Client: The target is bacterial L-threonylcarbamoyladenylate synthase.

Target sequence: MDQEIKQCIQTLENGGLILYPTDTVWGIGCDATNVAAVEKIYALKQRSNSKTMICLVANDFMLEQHVEKVPELAYDIIDLATKPTTIVYDSPKGVAANLIANDNTLAIRVANDQFCQFLIKKFKKPIVSTSANIAGQPTPNSFKEISNEILKGVDYIVNLDRDKINSTPSSIIMLGNDGTVKVIRE

Starting binder: SRAGMTFREQTEELVEHLRREGELGRVLGLIRAFKRAVRPRTRRSKRRAAYLEVLEKIAADGDFDALNSLSPTQREHVLVIIAVLGDVPPD

Predicted structure:
Amino acid sequence: MDQEIKQCIQTLENGGLILYPTDTVWGIGCDATNVAAVEKIYALKQRSNSKTMICLVANDFMLEQHVEKVPELAYDIIDLATKPTTIVYDSPKGVAANLIANDNTLAIRVANDQFCQFLIKKFKKPIVSTSANIAGQPTPNSFKEISNEILKGVDYIVNLDRDKINSTPSSIIMLGNDGTVKVIRE
Amino acid sequence: SRAGMTFREQTEELVEHLRREGELGRVLGLIRAFKRAVRPRTRRSKRRAAYLEVLEKIAADGDFDALNSLSPTQREHVLVIIAVLGDVPPD
Repeated sequence: MDQEIKQCIQTLENGGLILYPTDTVWGIGCDATNVAAVEKIYALKQRSNSKTMICLVANDFMLEQHVEKVPELAYDIIDLATKPTTIVYDSPKGVAANLIANDNTLAIRVANDQFCQFLIKKFKKPIVSTSANIAGQPTPNSFKEISNEILKGVDYIVNLDRDKINSTPSSIIMLGNDGTVKVIRE
Repeated sequence: SRAGMTFREQTEELVEHLRREGELGRVLGLIRAFKRAVRPRTRRSKRRAAYLEVLEKIAADGDFDALNSLSPTQREHVLVIIAVLGDVPPD
């Protein structure tokens, strides 16, 4: 664990891309505050930046650093959810501008798995997470399903949990500052 | 459709569904989750204890009027939590 975290931190600090396990599927990640690194992910996935990606944070404290006003309901959802849940927030801050959607929103998940917890706490900044596939191709449910194009396109591949199968993506819920609640994906 | 549903719309549909179908499993699952969330000493623990007390009255007696003991804002939050997270067991 410690050696993998050190390699990821070095890669992220250099503006590189990591391929890493999450509490959902394997993800491609970068420093969420680095515009150039975010652009590398869009280019690798052949994905329009009009379809933004999510950020992982480690806890409420980091979440509060990156959203102008976290709705009180968000804390209850984060603490009570029994499966990985991503919330789309209004008025994000302190992240790369090319992660922010045209309606001034950002999808953020508080990561629950041990690897992401240690990594994000050590890195002390949000980390981008997106599925490990070229846009338009199926989401890989395991490491072995990840294409060689993705494997060759990242700067570091985490050597943990490579035999784990996880097919369930996170739930996605939008919480507007006006009190609007919208379930995007169950 | 649940796209863009307000608190009031979610509340009315959920309360009517729970009364008609008697599906207290959603409430029981949330009671378990709230008991975990109340134990940390945080600024939110008093609010969550009030929610838990109401949920336990609903589960024990079928008394959905227990929601009326909460402030309008608190009632809103509990009902959205039930609507959004109440599909227990987890998917």

Consultant: All structures and outcomes here are computed predictions, not laboratory measurements.

Client: Binder Arg44 forms a salt bridge with target Asp60 and touches Tyr75, while Leu85 meets target Leu80 and Ala81. What about Arg44 to Pro with Leu85 to His?

Consultant: The pair is predicted to be deleterious, so the starting binder remains the template. No reliable pose emerges. Proline may disturb helix 3, or histidine may suit the nonpolar patch poorly.

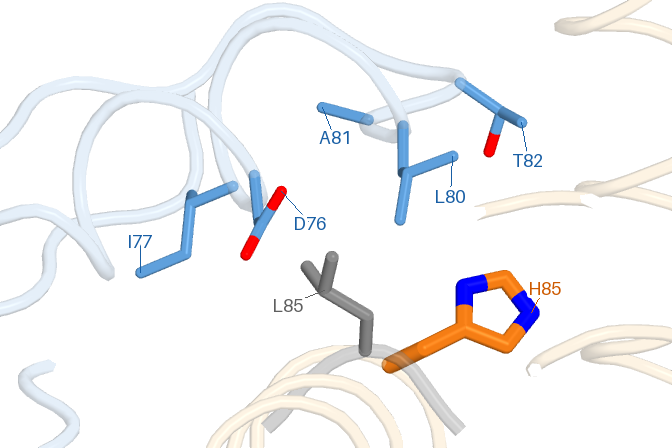
Leu85 to His near target Leu80 and Ala81, with the old side chain gray, the new one orange and target residues blue. Dashes in these pictures mark polar contacts in a single prediction; a bond that most other predictions lack is treated as absent in the text.

Client: And Ala3 to Lys, at a loop position without stable target contact?

Consultant: Computed binding is about the same. Lysine finds no lasting partner either, and Ala3 stays.

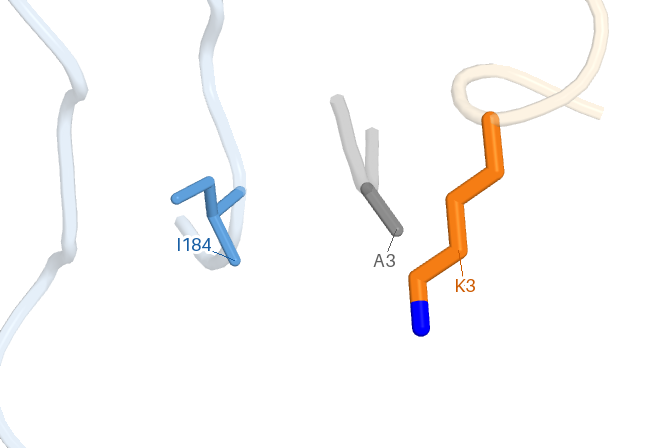
Ala3 to Lys near target Ile184, with the old binder overlaid on the new pose.

Client: Ile81 in binder helix 5 rests against target Leu73, Asp76 and Leu80. How does Ile81 to Glu fare?

Consultant: Predicted affinity is far lower, with no dependable pose. The substitution probably buries a negative charge between leucines and beside another acid.

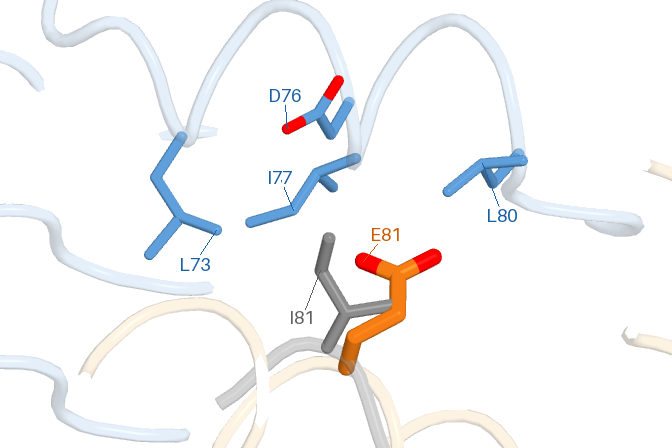
Ile81 to Glu, overlaid on the earlier pose, with target Leu73, Asp76 and Leu80.

Client: In that helix, Val80 touches target Leu73 and Val181, and Leu85 touches target Leu80 and Ala81. What about Val80 to Ile with Leu85 to Met?

Consultant: Together they are predicted to be neutral, and neither is kept. The pose shifts, but those contacts persist and methionine also reaches target Thr82. These larger nonpolar residues seem merely tolerated.

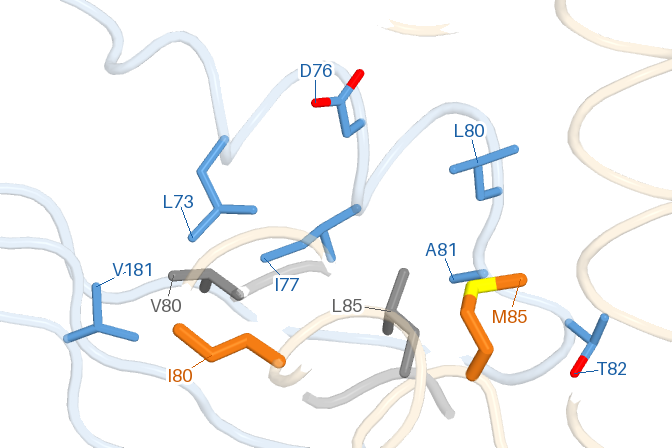
Val80 to Ile and Leu85 to Met, with target Leu73, Leu80, Thr82 and Val181.

Client: What does Arg44 to Trp do, given arginine's contacts with target Asp60 and Tyr75?

Consultant: Predicted affinity hardly changes, so arginine stays. Tryptophan lies against target Glu72 and Tyr75, while binder Arg41 gains a salt bridge to target Asp79, perhaps offsetting the lost one.

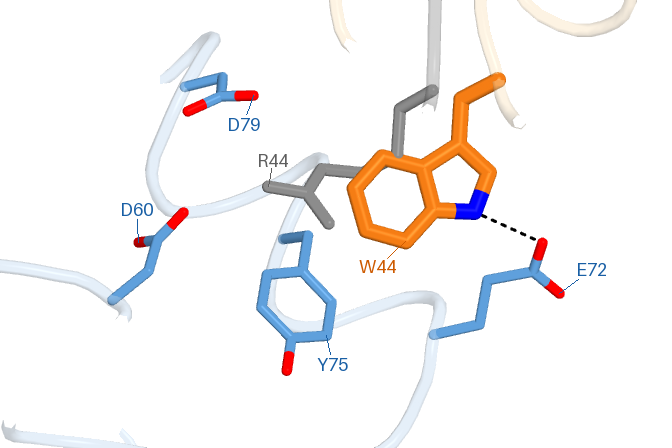
Arg44 to Trp among target Asp60, Glu72, Tyr75 and Asp79.

Client: Ala33 in binder helix 2 only grazes target Leu80. What about Ala33 to Tyr?

Consultant: Computed binding goes down. The ring may crowd the interface, though without a trustworthy pose that is conjecture.

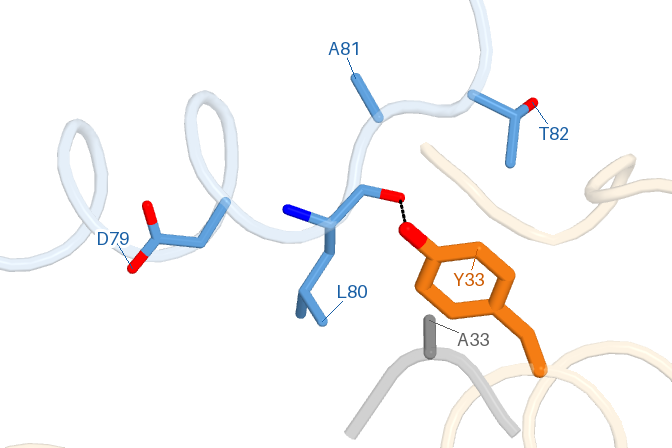
Ala33 to Tyr near target Asp79, Leu80 and Thr82.

Client: Arg48 in binder helix 3 pairs with target Asp76 and Asp79 and hydrogen-bonds to Tyr75's backbone. Ile81 meets target Leu73, Asp76 and Leu80. What about Arg48 to Met with Ile81 to Leu?

Consultant: This design is superior by the score and becomes the template. Met48 lies against target Asp76 and Leu80, and Leu81 adds target Ile77. In the shifted pose, binder Val80 and Val84 also reach Ile77, and Arg44 gains a salt bridge to target Asp79, although contacts from Val84 to target Ile173 and Leu85 to target Ala81 disappear. Better nonpolar packing may explain the gain, but neither substitution can be credited alone.

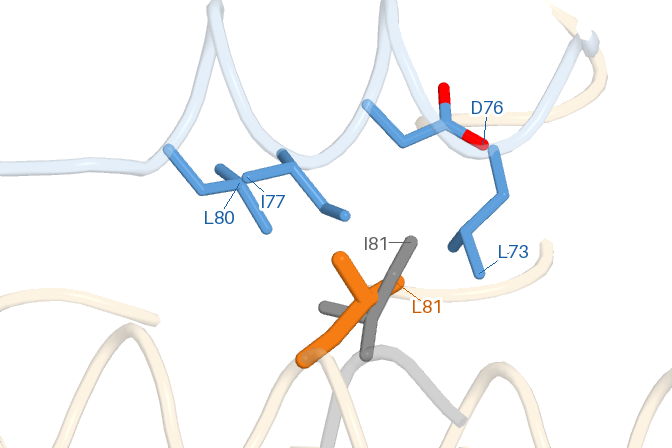
Ile81 to Leu against target Leu73, Asp76, Ile77 and Leu80.

Client: Binder Arg47, in helix 3, forms salt bridges with target Glu72 and Asp76 and hydrogen-bonds to Glu72's backbone. And Arg47 to Asn?

Consultant: Predicted affinity is lower. Asparagine holds no stable contact, and binder Arg44 loses its bridge to target Asp79. A short, uncharged side chain probably cannot engage this acidic patch.

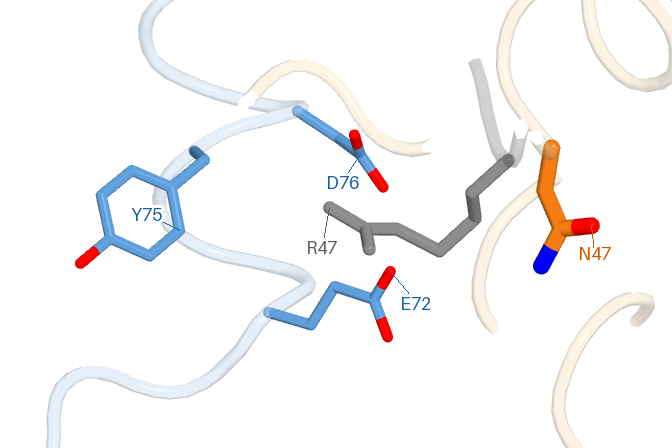
Arg47 to Asn beside target Glu72, Tyr75 and Asp76.

Client: What about Arg20 to Ser in helix 1, where arginine has no consistent target partner?

Consultant: It is predicted to be neutral, presumably because serine has none either. The template is unchanged.

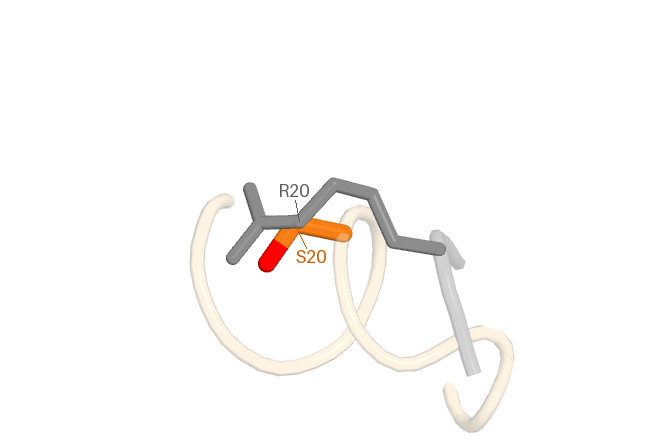
Arg20 to Ser, with no target residue close enough to show.

Client: Binder Pro90, in a loop, touches target Val183 and Ile184. How does Pro90 to Ile compare?

Consultant: Computed binding goes up, and Ile90 joins the template. It still touches Val183, and their backbones now share a hydrogen bond. Unlike proline, isoleucine has a backbone NH, which likely helps it pair with the target strand.

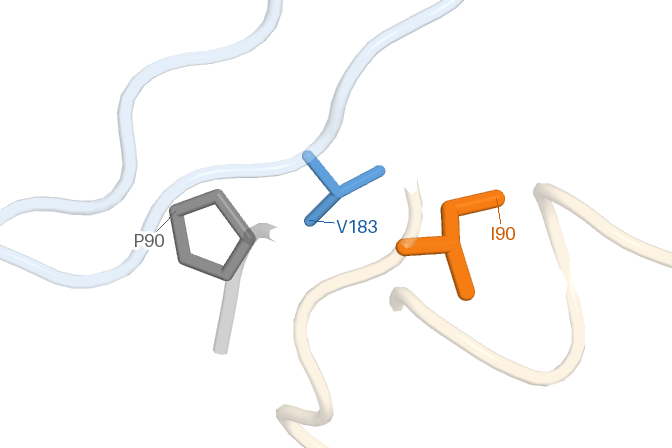
Pro90 to Ile beside target Val183, with the old binder overlaid on the new pose.

Client: Phe34 in binder helix 2 covers target Leu80 and Thr82. What follows from Phe34 to Pro?

Consultant: The design is inferior by the score. Proline keeps only Leu80. Other contacts rearrange, with binder Met48 losing target Leu80 and binder Arg36 gaining target Ile78 and Asp79. Losing the ring and straining the helix could both contribute.

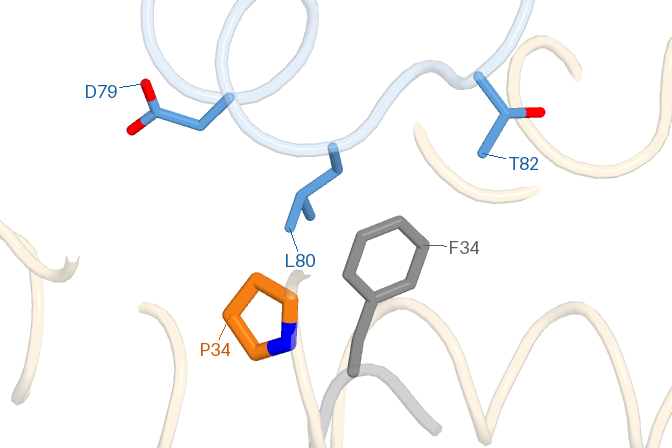
Phe34 to Pro near target Asp79, Leu80 and Thr82.

Client: Binder Ile90 has both packing and a backbone bond with target Val183. What about Ile90 to Trp?

Consultant: Computed binding holds level, so Ile90 stays. Tryptophan loses the packing but keeps the bond, while binder Asp91 picks up target Lys182. The backbone seems to matter more here than the side chain.

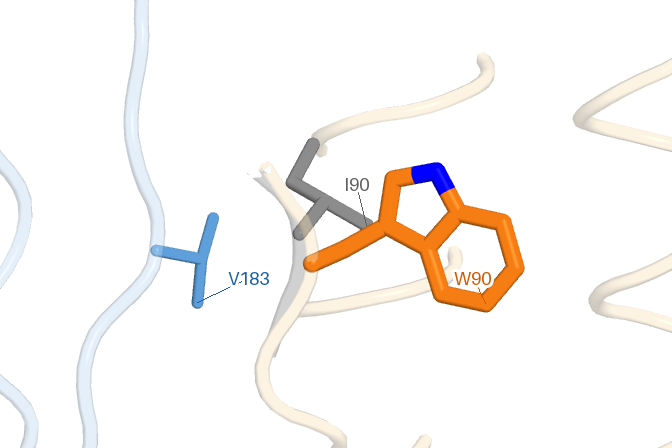
Ile90 to Trp beside target Val183.

Client: Binder Arg44 now bridges target Asp60 and Asp79 and leans on Tyr75. And Arg44 to Gln?

Consultant: That is predicted to be strongly deleterious. Glutamine retains Tyr75 but neither salt bridge. Binder Leu85 also loses target Leu80, and Ile90 loses its backbone bond. Charge probably matters here; tryptophan was tolerated in an earlier template, where binder Arg48 remained and Arg41 could compensate.

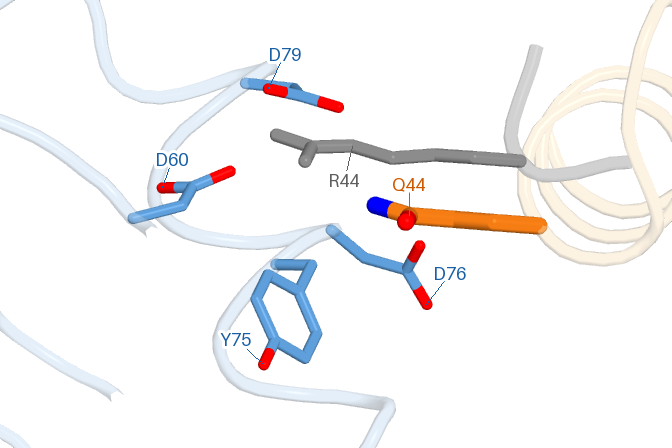
Arg44 to Gln among target Asp60, Tyr75 and Asp79.

Client: Binder loop residue Asp87 forms salt bridges with target Lys83 and Arg185, plus a backbone hydrogen bond to the latter. What about Asp87 to Tyr with Arg44 to His, at that same acidic patch?

Consultant: Predicted affinity is much lower. His44 touches target Tyr75 and Asp76 and hydrogen-bonds to Asp79, while Tyr87 touches target Lys83 and hydrogen-bonds to Thr82. These contacts apparently cannot replace the salt bridges, though each substitution's share is unknown.

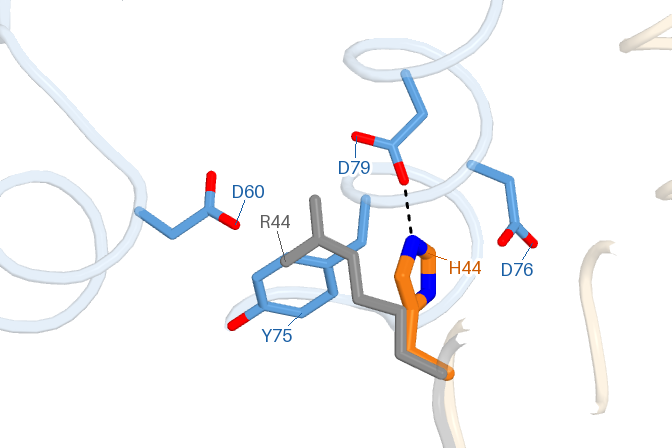
Arg44 to His among target Asp60, Tyr75, Asp76 and Asp79.

Client: Glu76 in binder helix 5 just brushes target Gly179, Thr180 and Val181. What does Glu76 to Gln do?

Consultant: It is predicted to be beneficial and is carried forward. Glutamine hydrogen-bonds to the backbone of Gly179, plausibly because its amide can donate a hydrogen where glutamate cannot.

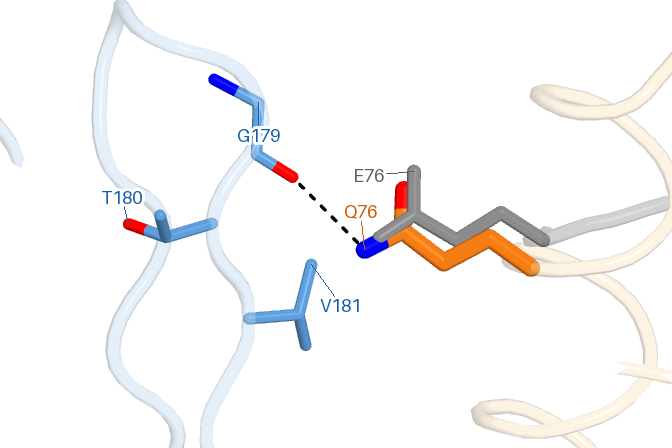
Glu76 to Gln beside target Gly179, Thr180 and Val181.

Client: Which design ranks best overall?

Consultant: The one combining Arg48 to Met, Glu76 to Gln, Ile81 to Leu and Pro90 to Ile. Its predicted affinity is far higher than the starting binder's, and its interface is modelled with confidence.

Its sequence: SRAGMTFREQTEELVEHLRREGELGRVLGLIRAFKRAVRPRTRRSKRMAAYLEVLEKIAADGDFDALNSLSPTQRQHVLVLIAVLGDVPID

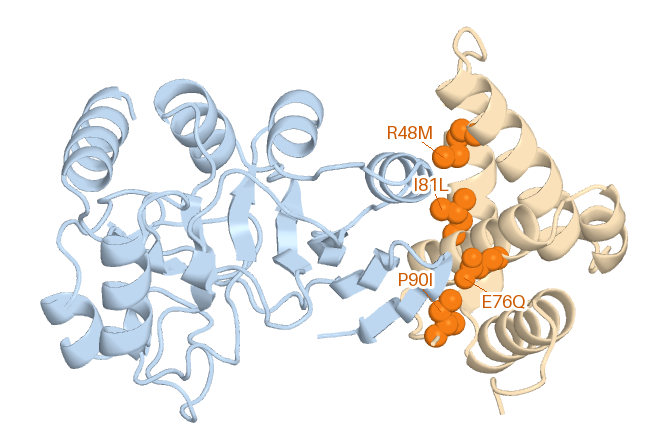
The final complex, with the target pale blue, the binder pale orange and side chains that differ from the start as orange spheres.

Client: What does this target want from a binder?

Consultant: The predictions favor a nonpolar core, with binder Phe34, Met48, Val80, Leu81, Val84 and Leu85 covering target Leu73, Ile77 and Leu80. Around it they favor complementary charges: Arg44 and Arg47 facing target Asp60, Glu72, Asp76 and Asp79, and probably Asp87 facing target Lys83 and Arg185. At the edges, they reward hydrogen bonds to the target's backbone, from an amide side chain at binder position 76 and an available backbone at 90. They disfavor an acid at binder position 81, tyrosine at 33, proline at 34, and removing the interface salt bridges without compensation.